# Minibinder interface with a bacterial methyltransferase

The target is a bacterial methyltransferase.

Target sequence: MNSFLPDQASSAQGSDAWQEERARLEAELGERITLDALTGPVGLQGREPSRDDAGGEAGWMIAQRKRGHRHSIDDVLTAWYALQVSPPVTEHLDLGTGIGTVGLLTLWGMGEGARLTCVEAQEISYRLLQSNLDANGLRPRVDCSHGDLRDLCLDRKFPLITGSPPYFPTSAGVVPQDSQKAHARFELRGDVSDYAKAAVKHLAPGGWFVLCFPTPQKQRALDGIAAAGLKSVKIRDVIPRETLEPLFTLFACRHADDVTSEMEIEEPLTVRERSGRLTAAMAAVRRCFGFRDGEAHGGHAPVSA

Starting binder: NILDKMGMSKEEFLRKLEKYVKENAGDMSDSQKNYYLMLIEQLKRMIKKGNDADEIVKYAIEFLEEYLGFDEFEDFIDQ

Predicted starting complex, target first:
Amino acid sequence: MNSFLPDQASSAQGSDAWQEERARLEAELGERITLDALTGPVGLQGREPSRDDAGGEAGWMIAQRKRGHRHSIDDVLTAWYALQVSPPVTEHLDLGTGIGTVGLLTLWGMGEGARLTCVEAQEISYRLLQSNLDANGLRPRVDCSHGDLRDLCLDRKFPLITGSPPYFPTSAGVVPQDSQKAHARFELRGDVSDYAKAAVKHLAPGGWFVLCFPTPQKQRALDGIAAAGLKSVKIRDVIPRETLEPLFTLFACRHADDVTSEMEIEEPLTVRERSGRLTAAMAAVRRCFGFRDGEAHGGHAPVSA
Amino acid sequence: NILDKMGMSKEEFLRKLEKYVKENAGDMSDSQKNYYLMLIEQLKRMIKKGNDADEIVKYAIEFLEEYLGFDEFEDFIDQ
Repeated sequence: MNSFLPDQASSAQGSDAWQEERARLEAELGERITLDALTGPVGLQGREPSRDDAGGEAGWMIAQRKRGHRHSIDDVLTAWYALQVSPPVTEHLDLGTGIGTVGLLTLWGMGEGARLTCVEAQEISYRLLQSNLDANGLRPRVDCSHGDLRDLCLDRKFPLITGSPPYFPTSAGVVPQDSQKAHARFELRGDVSDYAKAAVKHLAPGGWFVLCFPTPQKQRALDGIAAAGLKSVKIRDVIPRETLEPLFTLFACRHADDVTSEMEIEEPLTVRERSGRLTAAMAAVRRCFGFRDGEAHGGHAPVSA
Repeated sequence: NILDKMGMSKEEFLRKLEKYVKENAGDMSDSQKNYYLMLIEQLKRMIKKGNDADEIVKYAIEFLEEYLGFDEFEDFIDQ
């Protein structure tokens, strides 16, 4: 079975501490919370797997709302692409981190000596982020800000930045005129151009800014990146299954002054064969984040090069 | 196939999905809304190309599972 979803009988339910935190979150938020594997248990890059109370190996987990923002394959591929394009670095900024998905996956791939800085404006997302840091024991390695990335002004630069911009602006034609309730829920995230502006402000010379955006809106991302003073060095379309149209595009960007070459349009990354089986490329992505071949977990598992 | 069992055409399946998204948009994140719209657009293209009901449902289930969560399909069907 090639599912990314957890088997309930063998799901990554986590320790007693995770179950206590899930219960606290459900009581506090009034919503159902799931616990899902963010990474697999297998150590990479010389990292030793941890052991849990069942005598098995354990990875990192993520608590997320059943019906809110959830860990998705585009988040996994954003982290993977960042790890692919960047040389080894020890500092990373994640813009609009949400519940921590892209930031923590990238941190996993960077190794034990690395640190994450992140910013998230949404109150519920930020609350879940705190639980995810605490329950994974990652608090000493992560600095987080509850705030608007458009106002972010850190007195430092980062060699690697990731961003998860919202795919539709609030003024998109799919939001009704009576969307005052929807507006109150979405308005704190900014758009792709705001992410690019925050990135250029904090990106070290020679550094990389990596993001994902819907393929049909590729030009909007390219325009926002260029307007901020960045250049897209590499882009890569992601195809969900053989024979289908691309869904989203990965962008790897640098300061415009650092780029002397033409933008490279890479071969598309196909997630599934026509049969529905994961491609070899996606199986390798899973192994990058510590999943064993043939195991099903609640998260998606990218792979390092 | 599931649609035959429900007495539903692939076109009616798509319409029910569109209705579900419209009725639940107020409780969806921007990311969720975007994924539903991407799914709907892809299903429209598959129907136009003549893909059968089994292919339509299989793709929809896999998309929901990979981008939105497995329980989304059950909520959609039960509405």

All structures and binding effects described here are computed predictions, not measurements.

## Contacts around target Arg272 and Leu247

The first candidate changes binder Glu66 to His, and computed binding drops sharply. In the parent (the best design so far), this helix 4 glutamate rests against target Phe4 and forms a salt bridge with Arg272. The mutant has no reliable pose, but a mostly uncharged histidine would probably forfeit that bridge. Glu66 stays.

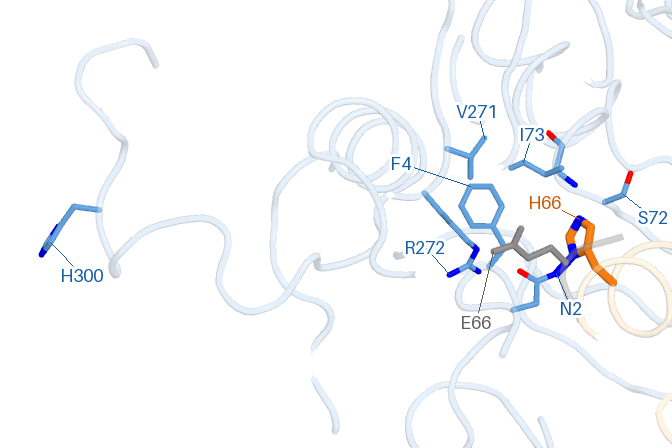
Glu66 to His, with the old side chain gray, the new one orange, and target residues including Phe4, Ile73 and Arg272 blue. These views use one predicted model apiece and draw its polar contacts as dashes; the text goes by what most predictions agree on, which may be fewer bonds.

Combining Ser31 to Glu, Met38 to Ala and Met46 to Thr in binder helix 3 is predicted to be strongly deleterious, and the parent stands. Met38 lies against target Leu247, while Ser31 and Met46 only graze target His69 and Leu244, respectively. Losing the methionine's hydrophobic contact is a plausible cause, but the candidate cannot be placed with confidence and no mutation is isolated.

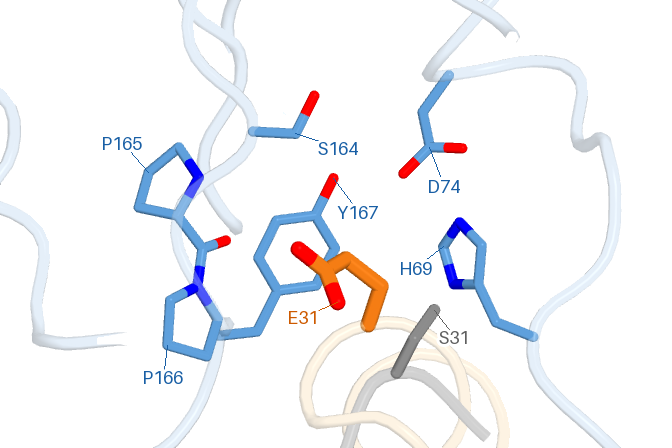
Ser31 to Glu, laid onto the parent's pose, near target His69, Asp74 and Tyr167.

With binder Tyr67 to Leu, the modelled interaction gets weaker. The helix 4 tyrosine sits on a hydrophobic patch formed by target Ile73, Leu247 and Phe248. Leucine is nonpolar but may be too small to span it, although there is no dependable pose to confirm this. Tyr67 is retained.

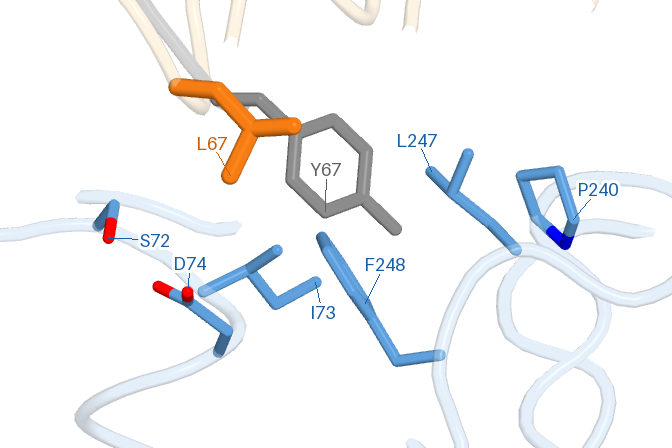
Tyr67 to Leu beside target Ile73, Leu247 and Phe248.

## The target loop at Arg67 and Gly68

Binder Gln32 to Arg sends computed binding up substantially, and this candidate becomes the parent. The helix 3 glutamine hydrogen-bonds to the backbone of target Arg67 and touches Gly68. Arginine bonds to both backbones and lies against both residues. Its reach and multiple donors may suit the loop's carbonyls despite the nearby positive charge. The binder also shifts, bringing its Asp30 into a salt bridge with target Arg185 and its Ser31 against target His69, so the gain need not be purely local.

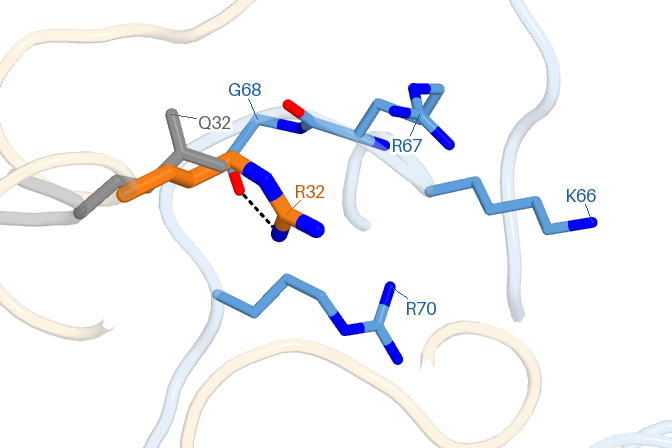
Gln32 to Arg beside target Lys66, Arg67 and Gly68.

## Helix 4 against target Ile73, Arg241 and Arg272

The binder mutations Asp30 to Ser, Glu62 to Asp and Glu66 to Asp are together predicted to be beneficial, and all are carried forward. Position 30 gives up its bridge to target Arg185 and touches Pro176 instead. Asp62 preserves the salt bridges to target Arg241 and Arg272. Asp66 keeps the parent's contacts with target Ile73 and Arg272 and adds a backbone-to-backbone hydrogen bond with Ile73. Shorter acids may let the helix sit closer while still pairing with the arginines, though this candidate alone cannot assign credit.

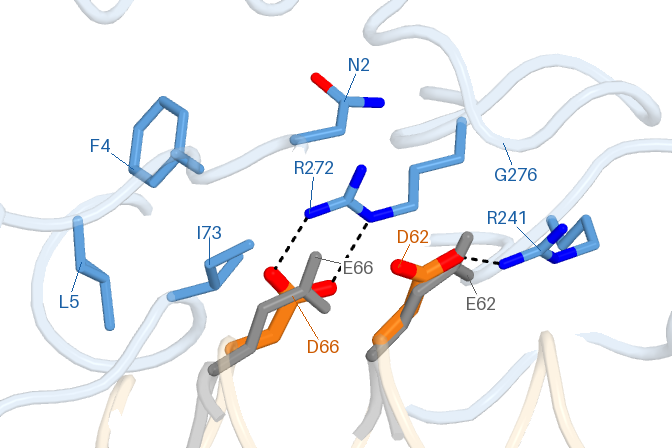
Glu66 to Asp and Glu62 to Asp near target Ile73, Arg241 and Arg272.

The modelled interaction gets much weaker with binder Asp62 to Ile, Glu65 to Asp and Asp66 to Glu, so none is kept. Ile62 touches target Arg272 and Val303 but cannot form salt bridges. Position 65 moves from target Ser3 to His300. Glu66 still pairs with target Arg272 but loses both its packing and its backbone bond with Ile73. The losses at either 62 or 66 could account for the result.

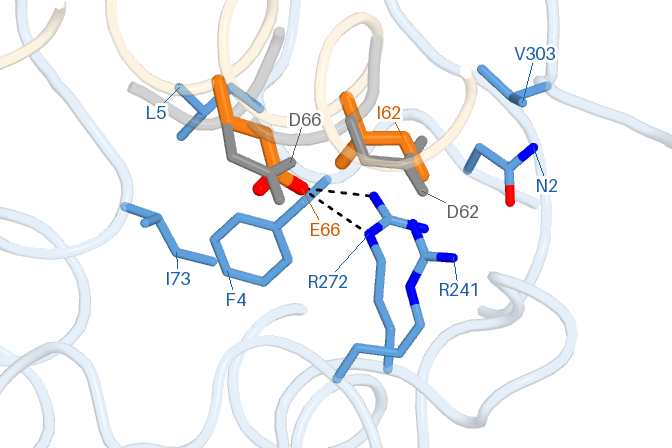
Asp66 to Glu and Asp62 to Ile near target Ile73, Arg241, Arg272 and Val303.

On its own, binder Asp66 to Glu makes computed binding go down steeply. The bridge to target Arg272 and the backbone bond with Ile73 both survive, but packing against Ile73 disappears, and binder Glu65 leaves target Ser3. Charge alone therefore seems insufficient here, and the extra methylene probably spoils a close fit. Asp66 remains.

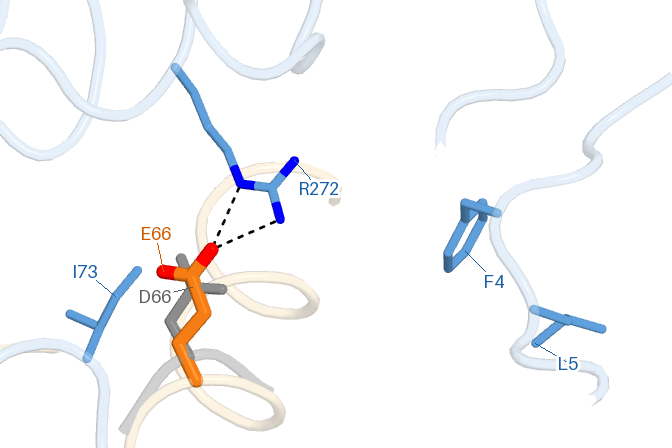
Asp66 to Glu with target Phe4, Leu5, Ile73 and Arg272.

## The hydrophobic patch and neighbouring loops

Binder Tyr67 to Asn is predicted to be deleterious and is dropped. In the current parent, tyrosine contacts target Ser72, Ile73, Asp74, Leu247 and Phe248, whereas asparagine reaches only Ser72. Together with the leucine result, this suggests that the patch favors a large ring.

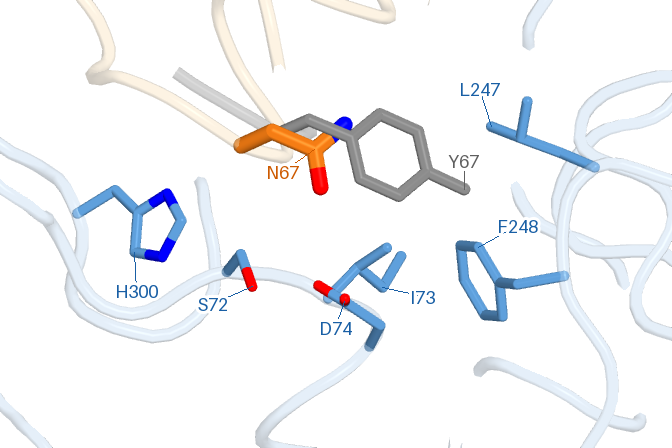
Tyr67 to Asn near target Ser72, Ile73, Leu247 and Phe248.

Computed binding falls a long way when the binder takes Asp27 to Glu, Tyr67 to Ile and Leu68 to Glu, leaving the parent in place. Asp27 and Leu68 make only glancing contact with target Arg67 and Arg70, respectively, and the candidate has no trustworthy pose. Removing the ring at 67 probably contributes, and a charge at 68 might disturb the binder's own packing, but these effects cannot be separated.

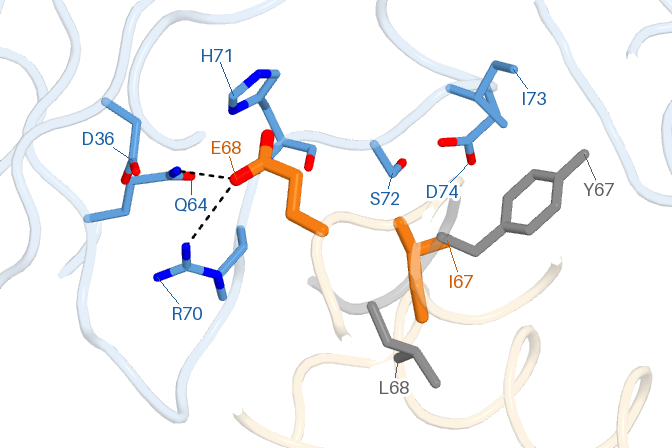
Tyr67 to Ile and Leu68 to Glu near target Arg70, Ser72 and Ile73.

A candidate with binder Ala25 to Lys, Met38 to Tyr and Tyr59 to Phe is predicted to be neutral and is not adopted. Position 25 has no stable target contact before or after. Tyr38 keeps target Leu247, adds Pro240 and Glu245, and hydrogen-bonds to the Glu245 backbone. Phe59 stays on target Leu244 but exchanges Pro240 for Arg241. As the pose shifts, helix 3 gains contacts with target Tyr167 while binder Ser31 loses target His69, so gains and losses may cancel.

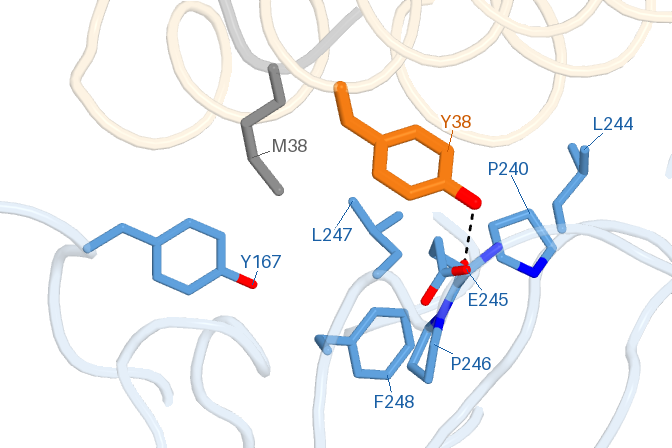
Met38 to Tyr beside target Pro240, Glu245 and Leu247.

Binder Arg32 to Gln, Glu65 to Lys and Tyr67 to Phe together leave computed binding about level, and the parent is unchanged. In a shifted pose, position 32 trades backbone bonds with target Lys66 and Gly68 for a hydrogen bond to His69. Lys65 leaves target Ser3 and just brushes Leu5. Phe67 loses target Ser72 and Asp74 but keeps the hydrophobic patch and adds Pro240, hinting that the ring matters more than the hydroxyl. The contacts do not clearly explain why giving up Arg32 carries no net cost here.

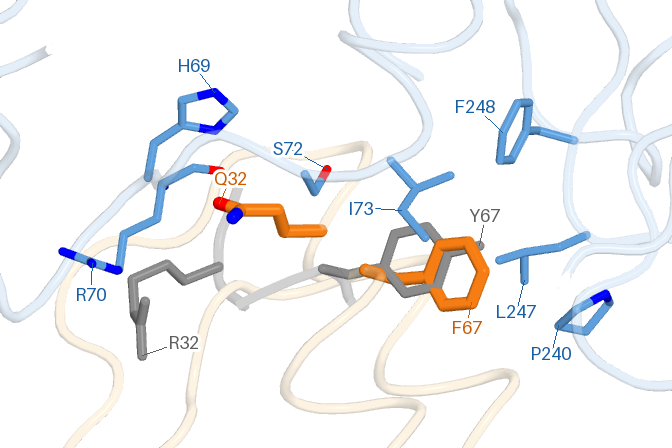
Tyr67 to Phe and Arg32 to Gln near target His69, Ile73, Leu247 and Phe248.

After binder Asn34 to Phe, the modelled interaction is essentially unchanged. The helix 3 asparagine skims target Tyr167 and Phe168, while phenylalanine settles against both and against Pro214. The binder moves, however, and its Arg32 loses the bond to target Gly68 as its Glu65 leaves target Ser3. These losses may offset the new packing. Asn34 stays.

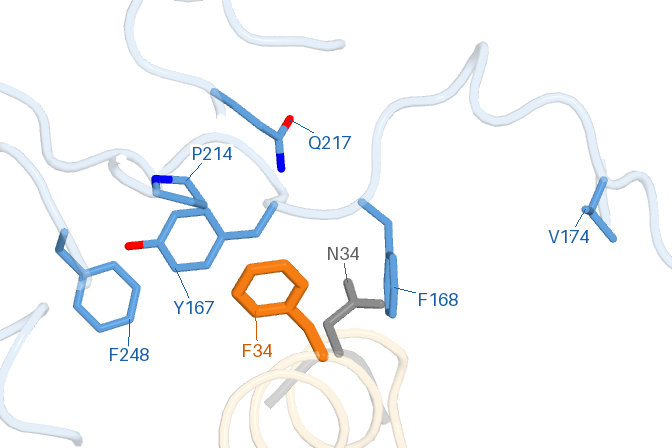
Asn34 to Phe beside target Tyr167, Phe168 and Pro214.

## The target's N-terminal segment

Binder Glu65 to Tyr lowers computed binding and is discarded. Glutamate lies against target Ser3, whereas the ring rests on Met1, and binder Phe70 loses target Gln8. Salt bridges from helix 5 also rearrange. A chain end may be too mobile to anchor a ring, but the contacts offer no clear cause.

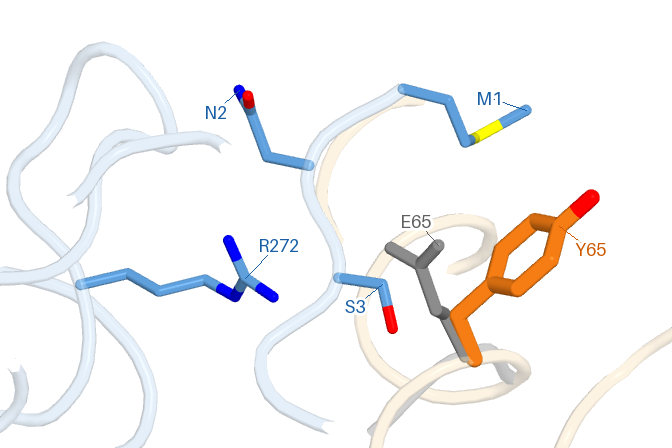
Glu65 to Tyr near target Met1, Asn2 and Ser3.

Together, binder Lys33 to His, Asp66 to Leu and Phe70 to Asn are predicted to be highly deleterious, and none is retained. Position 33 goes from no steady contact to grazing target Pro176. Leu66 reaches into the hydrophobic patch but loses the bridge to target Arg272. Asn70 swaps packing on target Gln8 for hydrogen bonds to Ser3 and the Leu5 and Pro6 backbones. The binder shifts, pulling its Tyr35 off target Ser72 and Asp74 and its Met38 off target Leu247. The new contacts apparently fail to repay these losses.

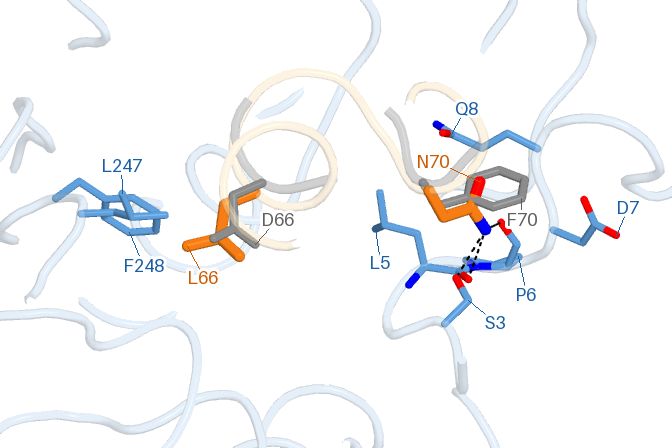
Asp66 to Leu and Phe70 to Asn, with the parent laid onto the new pose, near target Ser3, Gln8, Leu247 and Phe248.

## The whole interface

The best design carries Asp30 to Ser, Gln32 to Arg, Glu62 to Asp and Glu66 to Asp. Its computed binding is far stronger than the starting binder's, and its interface is predicted with confidence.

Final binder: NILDKMGMSKEEFLRKLEKYVKENAGDMSSSRKNYYLMLIEQLKRMIKKGNDADEIVKYAIDFLEDYLGFDEFEDFIDQ

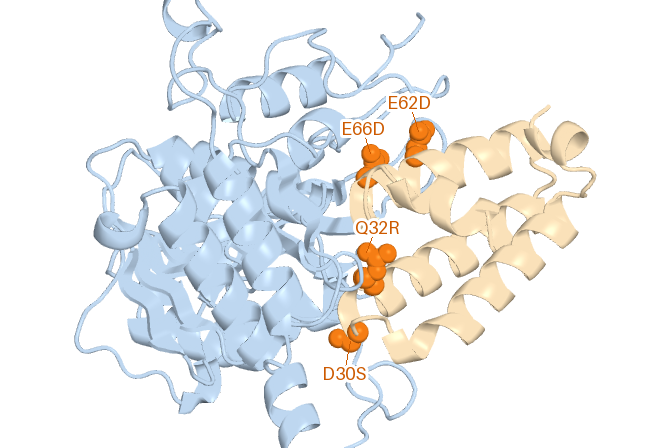
The final complex, with the target pale blue, the binder pale orange, and side chains that differ from the start as orange spheres.

The predictions favor a short acid at binder position 66, close against target Ile73 and paired with Arg272. They favor an aromatic ring at 67 over target Ile73, Leu247 and Phe248. Arginine at 32 suits the backbone around target Gly68, although its advantage may depend on the surrounding sequence.

Other binder contacts look supportive but are never tested alone: an acid at 62 bridging target Arg241 and Arg272, Tyr35 hydrogen-bonding to target Ser72 and Asp74, and a sizeable hydrophobic side chain at 38 on target Leu247.

The predictions argue against lengthening or neutralizing binder Asp66, removing the ring at 67, or placing tyrosine at 65. Candidates with extra aromatic bulk at 34 or 38 show no net predicted gain, so new contacts need to be weighed against those they displace.